The target is an RlpA-like double-psi beta-barrel domain-containing protein from Malassezia, or possibly one domain of it: MRATFFTTVLVTLASAVLAAPTNSASMEKRGNGGRVTYYSGYMMANPACGGVAPNDDDMVAAVRSDSQFKCGDDVTLWNGDKSVTVKIVDHCESCTFGEWFDISKSAFSKLGALELGIINDIAYWNWSKH

The starting binder is an antibody Fv with heavy (HC) and light (LC) variable domains: VH: QVQLQESGPGLVKPSETLSLTCTVSGGPILSRNRAWTWIRQSPGKGLEWIGHIMSDLDTFYNPSLKSRLTISIDTSKTQFSLKLSSVTAADTAIYYCVRAIFYFMLEIWGQGTMVTVSS VL: DIQMTQSPSSLSASVGDRVTITCQASQDISNLLNWYQQKPGKAPKLLIYDASNLHTGVPSRFSGSGSGTDFTFTISSLQPEDIATYFCQHTYSRRPAFGGGTKVEIK

Backbone model:
Amino acid sequence: MRATFFTTVLVTLASAVLAAPTNSASMEKRGNGGRVTYYSGYMMANPACGGVAPNDDDMVAAVRSDSQFKCGDDVTLWNGDKSVTVKIVDHCESCTFGEWFDISKSAFSKLGALELGIINDIAYWNWSKH
Amino acid sequence: QVQLQESGPGLVKPSETLSLTCTVSGGPILSRNRAWTWIRQSPGKGLEWIGHIMSDLDTFYNPSLKSRLTISIDTSKTQFSLKLSSVTAADTAIYYCVRAIFYFMLEIWGQGTMVTVSS
Amino acid sequence: DIQMTQSPSSLSASVGDRVTITCQASQDISNLLNWYQQKPGKAPKLLIYDASNLHTGVPSRFSGSGSGTDFTFTISSLQPEDIATYFCQHTYSRRPAFGGGTKVEIK
């Protein structure tokens, strides 16, 4: 098992908390078939989760307000062998089709060319805390 | 409910500029992740994407029209517009304004307006 | 630019028949293709997104399949209210394009 805070692909993933200090976390696969788009500029100015507004270079995401992913969650997204980890900072009420992540331009560029505009069949993993 | 309505002259002379306005009612024009889109349908032809302007003001134009085309937003009037210069008979079509999710989900259409280019 | 070739350009079928329409993309577009229905005198209406997913409120007799370059739209049992022109549209890039349309008529 290649379980670390940052790992590429795990054949097995357990929700076990490692025997490190009490703040340890584990990576869990939450699904396949996700969708990724990107947002930028003034659309980032009023993040629903509050705090300092991100910019295009921050690794951030917006999801539906009723998503399994909540403010402050870190989600690792995979397009084949390409990956990026994004923090949930905002809501995307138009993201109504399946599990959909609206991510920063810089984060999207880790998964594919911006010209694509959309990437389907995304695997998504999340760092859980106990 | 969000509704879209096209307005502008139904007849335009060749070489002049076609100018259309889409009025957006029932919602804001700076909505997250929306593309404000113009699409036309020529008699006997299919649908043709003209271009769009995103809520972040980014614009994308059909390459075949790009040199003649301007799409803009007026947030104070909740409108977006089309200007197509140097028109010919080939620009005769029904013109639709459309709100798209992200630029690819063409979710809300205006009823369309017929524009004829004729001397 | 990505071009969409749709066939046939028109067809006639009887109520209850299975109707099949195809679109071919000039390059691999994954599953990024939508289908629209346009009834006479009306604006188009979205039926299917991402090749195979039914939009809200669309009857189950409509279906789509395919990926890559070849896509199929099917009406499993044609109804009188399905008289329309059907269009495919790719969403692979920020410059979408439509197929030429298929006019469906009742015999």

Residues are numbered sequentially along each chain. Nothing here is measured: structures and binding outcomes alike come from computation.

The site mixes hydrophobic and polar patches. In the starting complex, HC Phe102, Tyr103 and Phe104 cover a target surface that includes Trp100, Gly117 and Ile118. HC Arg32 forms a salt bridge with target Asp90, while HC Asn33 and Arg34 hydrogen-bond to target Asp102 and Ser94. LC Asp50 pairs with target Arg35, and LC Arg94 hydrogen-bonds to target Tyr38.

The first candidate changes LC serine 93 to glycine and ranks worse than the start. The serine only grazes target Glu115 and Leu116, and the candidate cannot be placed reliably on the target. Glycine may make the loop too flexible.

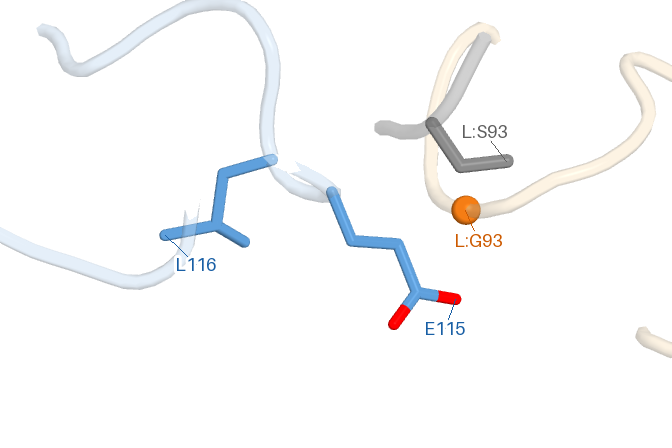
LC serine 93 (gray, old) to glycine (orange, new), overlaid on the earlier pose beside target Glu115 and Leu116 (blue). These views use one predicted model apiece and draw its polar contacts as dashes; some don't hold up in repeat predictions, and the text doesn't count them.

Changing HC serine 55 to alanine leaves predicted binding about the same. A slight touch on target Met43 gives way to contact with Tyr42, and HC Leu30 and Asp58 gain hydrogen bonds to the target. These bring no net advantage, and the start remains the running best.

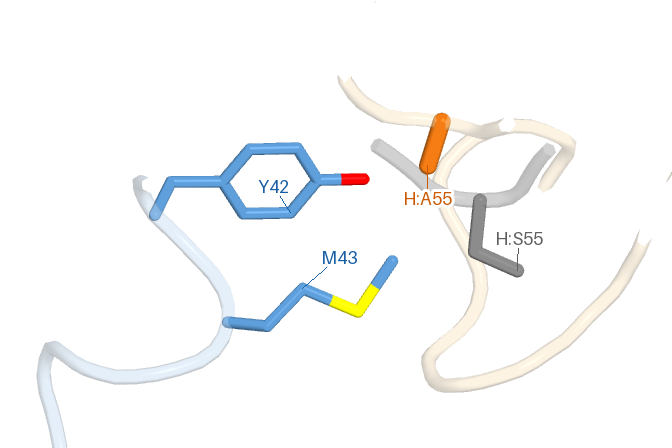
HC serine 55 to alanine, with target Tyr42 and Met43.

With HC arginine 32 changed to leucine, predicted binding is far weaker. Arginine lies against target Met43, hydrogen-bonds to its backbone and pairs with Asp90. Leucine can offer neither polar interaction, which plausibly explains why no dependable binding mode emerges.

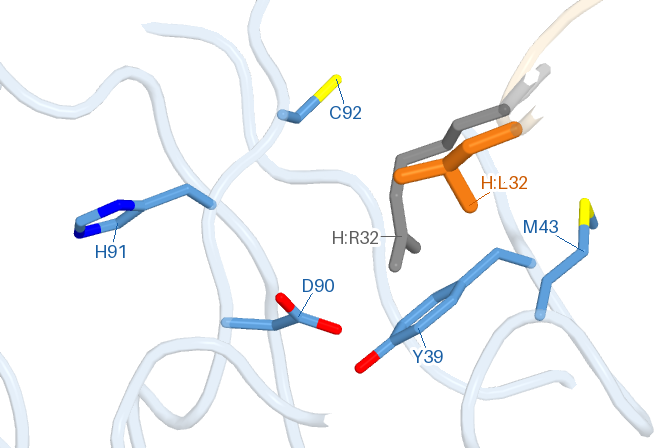
HC arginine 32 to leucine, with target Met43, Asp90 and their neighbors.

LC tyrosine 49 to phenylalanine is computed to be unfavorable. This framework tyrosine rests against target Phe97, and without its hydroxyl the complex becomes uncertain. The hydroxyl has no identified partner on the target, so the contacts leave the loss unexplained.

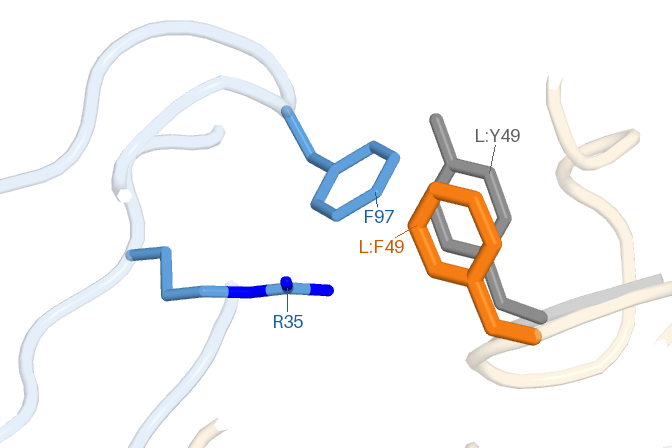
LC tyrosine 49 to phenylalanine, overlaid on the earlier pose with target Arg35 and Phe97.

The next candidate combines HC leucine 30 to phenylalanine, HC asparagine 33 to glycine, LC aspartate 50 to alanine and LC histidine 55 to phenylalanine. It ranks worse, and its placement is uncertain. It removes the side chains that hydrogen-bond to target Asp102 and pair with target Arg35, whereas the original leucine and histidine make little or no contact. The polar losses are likely suspects, though neither is isolated.

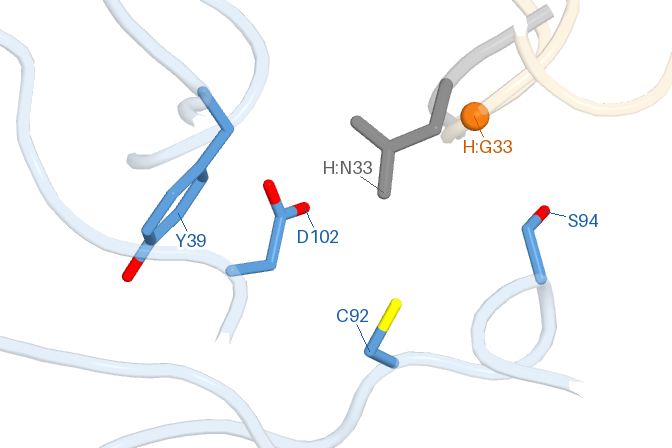
HC asparagine 33 to glycine, with target Tyr39, Cys92, Ser94 and Asp102.

HC asparagine 33 to histidine, HC isoleucine 101 to threonine, HC methionine 105 to glycine and LC tyrosine 92 to arginine together have a negative predicted effect. The original residues bond to target Asp102, skim Ser94, and lean on Phe97 and Leu116, respectively. Lost hydrophobic contact could contribute, but with no trustworthy structure the blame cannot be divided.

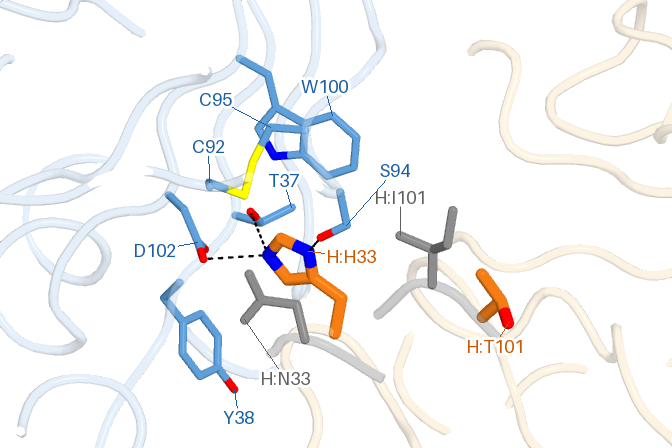
HC asparagine 33 to histidine and isoleucine 101 to threonine, with target residues including Ser94 and Asp102.

Changing HC arginine 32 to phenylalanine makes the antibody less likely to bind, by the model. Again no settled complex emerges. A ring might cover target Met43, but like leucine it cannot pair with Asp90, suggesting that bulk is no substitute for charge here.

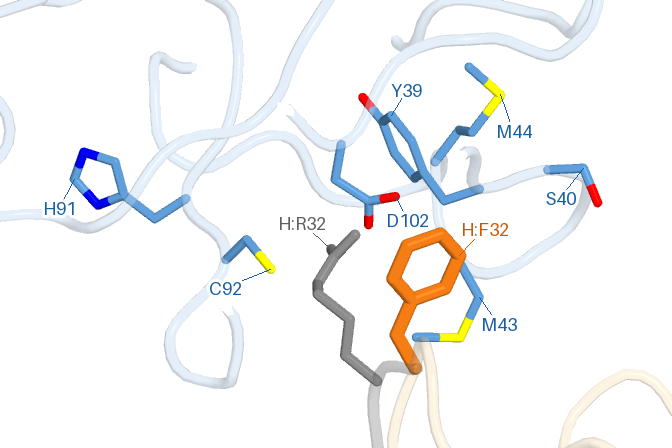
HC arginine 32 to phenylalanine, overlaid on the earlier pose with target Met43, His91, Asp102 and their neighbors.

HC serine 31 to lysine ranks better and becomes the running best. The residue trades a faint contact with target Met43 for one with Glu93, whose charge suits lysine, although no salt bridge appears. Meanwhile HC Arg32 moves its backbone-directed hydrogen bond from target Met43 to His91, and HC Tyr103 gains packing and a hydrogen bond with target Ile118. The benefit may come from this resettling.

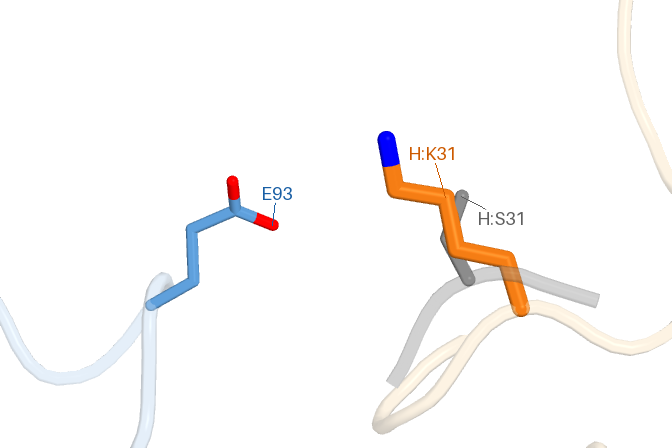
HC serine 31 to lysine, with target Glu93.

On that background come HC serine 55 to aspartate, HC aspartate 56 to serine, HC tyrosine 103 to phenylalanine and LC serine 93 to alanine. Predicted binding is stronger, and all four are carried forward. HC Phe103 keeps the ring contact with target Gly117 and Ile118 but gives up hydrogen bonds to the target backbone. HC Asp55 stays against target Met43 while losing a bond to Tyr42, and HC Ser56 loses the bond to target Ser40. LC Ala93 lightly touches target Leu116 and, unlike glycine, retains a side-chain carbon. These hydrogen bonds seem dispensable in this combination, but the source of the gain is unclear.

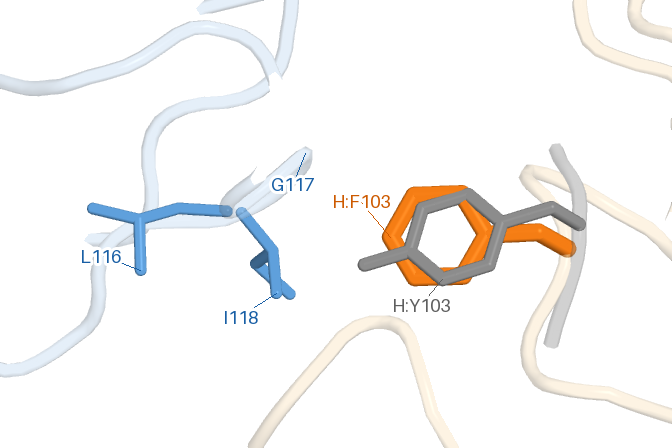
HC tyrosine 103 to phenylalanine, with target Leu116, Gly117 and Ile118.

Tried alone, HC asparagine 33 to histidine ranks worse than the running best. Histidine keeps the hydrogen bond to target Asp102 and adds packing against Met43, Ser94 and Asp102. Among other shifts, however, HC Asp58 loses its salt bridge to target Lys105, and HC Phe102 leaves target Ser94. The larger ring may disturb the surrounding fit.

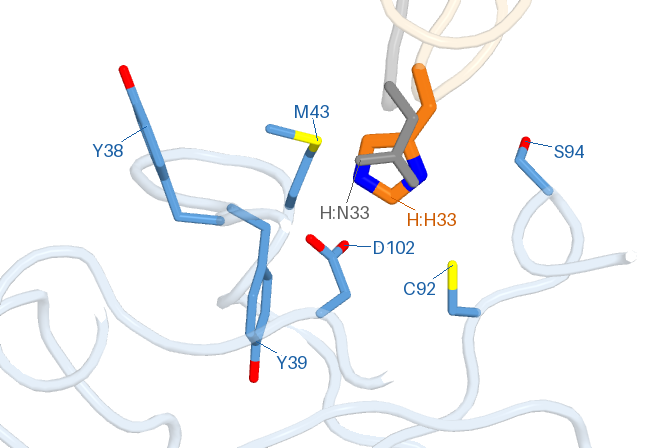
HC asparagine 33 to histidine, with target Met43, Ser94, Asp102 and their neighbors.

Pairing HC serine 56 to arginine with LC arginine 94 to lysine is computed to be strongly unfavorable, and the binding mode becomes indeterminate. LC Arg94 hydrogen-bonds to target Tyr38 and the backbone of Leu114 and Glu115, a network that lysine's single amino group may be unable to span. The new HC arginine could equally crowd target Ser40, which the serine just reaches.

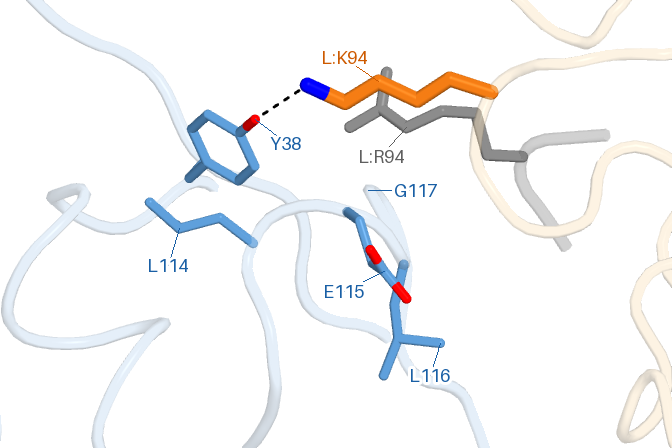
LC arginine 94 to lysine, with target Tyr38 and the Leu114 to Gly117 segment.

Another candidate changes HC serine 56 to threonine, LC leucine 32 to lysine, LC tyrosine 49 to asparagine and LC arginine 94 to tyrosine. Its predicted binding is weaker. The threonine stays at the margin, and the asparagine still meets target Phe97. LC Tyr94 lies against target Glu115 and Leu116 without arginine's hydrogen bonds, while LC Lys32 leaves target Asn120 and approaches the like charge of Arg35. Lost bonds and repulsion are both plausible costs.

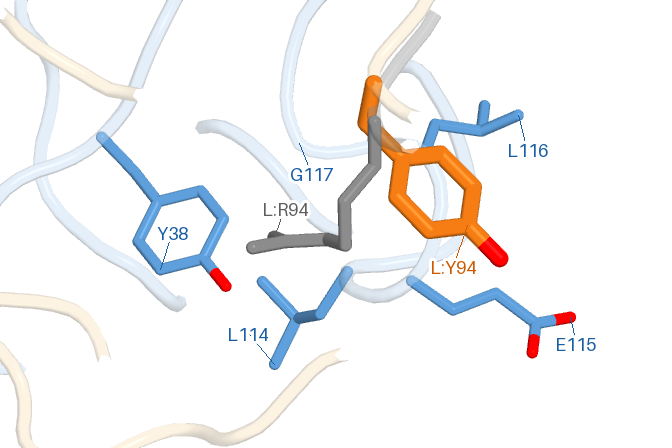
LC arginine 94 to tyrosine, with target Tyr38, Glu115, Leu116 and their neighbors.

HC phenylalanine 103 to histidine ranks far worse. Phenylalanine covers target Gly117 and Ile118, whereas histidine holds no lasting contact, and HC Arg32 also loses its bond to target His91. Since tyrosine packs here too, the patch appears to prefer a larger, more hydrophobic ring.

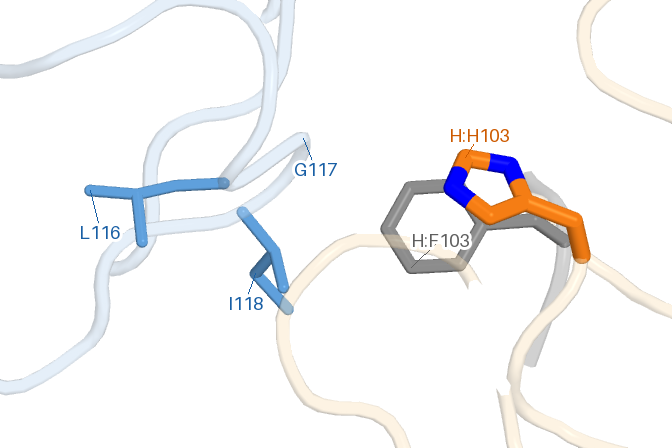
HC phenylalanine 103 to histidine, with target Leu116, Gly117 and Ile118.

For LC asparagine 31 to threonine, the predicted effect is positive, and the change joins the running best. The asparagine has by now no stable target contact, and threonine merely brushes target Arg35 and Asn120, while LC Asn53 loses contact with target Phe97. These small differences do not account for the gain.

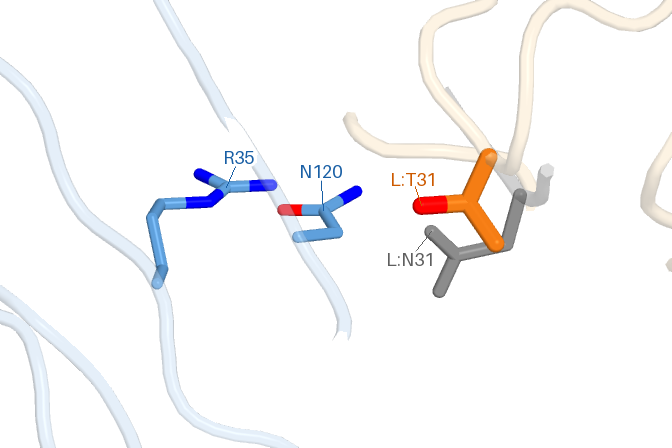
LC asparagine 31 to threonine, with the old binder overlaid on the new pose beside target Arg35 and Asn120.

With HC arginine 32 to isoleucine and HC aspartate 55 to asparagine, the antibody is far less likely to bind, by the model. In the running best, the arginine pairs with target Asp90 and Asp102, bonds to the His91 backbone and lies against Tyr39 and Met43. Isoleucine retains only Met43. The asparagine shifts from target Met43 to Tyr42, gaining a side-chain hydrogen bond. Given the leucine and phenylalanine results, losing arginine is probably the main cost.

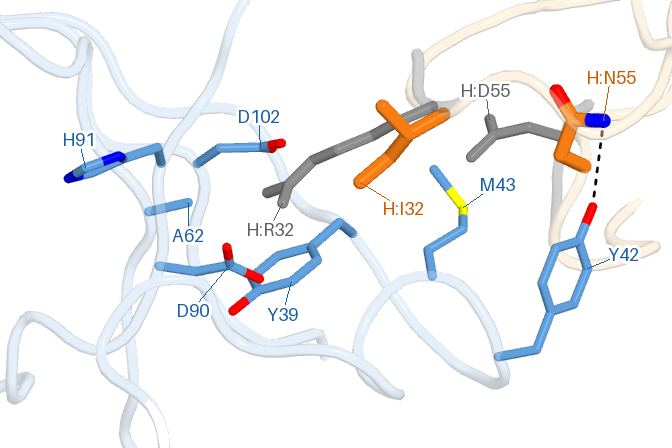
HC arginine 32 to isoleucine and aspartate 55 to asparagine, with target Tyr42, Met43, Asp90, Asp102 and their neighbors.

Changing HC methionine 54 to glutamate and HC phenylalanine 60 to tryptophan is computed to be favorable, and both are kept. Neither residue at HC 54 engages the target consistently. Where the phenylalanine skims target Tyr38, the broader tryptophan settles against Glu115. LC Ala93 and Arg94 also gain packing with target Leu116 and Tyr38. This edge of the interface may fit more snugly, although neither change is tested alone.

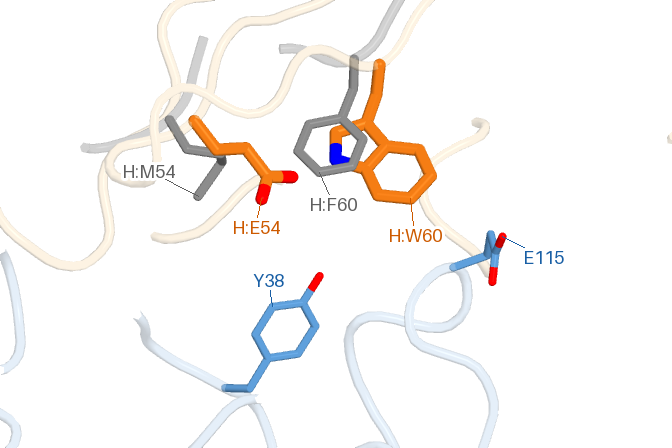
HC phenylalanine 60 to tryptophan and methionine 54 to glutamate, with target Tyr38 and Glu115.

This candidate is the best overall, ranking far better than the start with a confidently modelled interface. It carries HC Lys31, Glu54, Asp55, Ser56, Trp60 and Phe103, along with LC Thr31 and Ala93: VH: QVQLQESGPGLVKPSETLSLTCTVSGGPILKRNRAWTWIRQSPGKGLEWIGHIEDSLDTWYNPSLKSRLTISIDTSKTQFSLKLSSVTAADTAIYYCVRAIFFFMLEIWGQGTMVTVSS VL: DIQMTQSPSSLSASVGDRVTITCQASQDISTLLNWYQQKPGKAPKLLIYDASNLHTGVPSRFSGSGSGTDFTFTISSLQPEDIATYFCQHTYARRPAFGGGTKVEIK

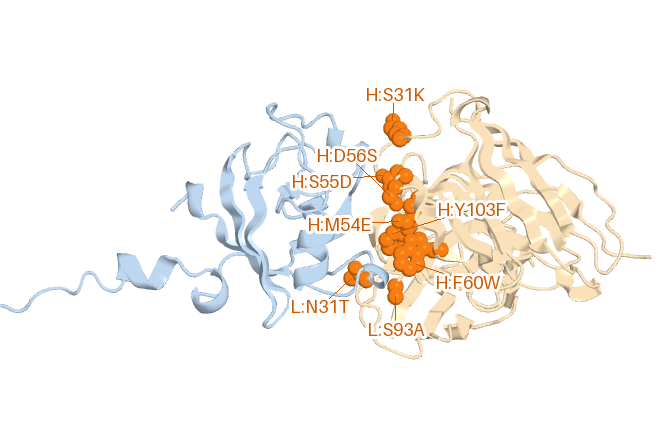
The final complex, with the target pale blue, the binder pale orange and side chains that differ from the start as orange spheres.

For this target, the predictions favor an aromatic center surrounded by matched polar groups. HC Phe102, Phe103 and Phe104 cover target Trp100, Gly117 and Ile118. The clearest preference is for arginine at HC 32, facing target Asp90 and Asp102, with a compact asparagine beside it at HC 33. Salt bridges from HC Asp58 to target Lys105 and from LC Asp50 to target Arg35 flank the center. On evidence from combined changes only, the predictions also favor arginine at LC 94 to link target Tyr38 and the Leu114 backbone, and tryptophan at HC 60 against target Glu115.

They disfavor hydrophobic replacements at HC 32, histidine at HC 33 or 103, glycine at LC 93, replacing LC Tyr49 and, more tentatively, a positive charge at LC 32 near target Arg35.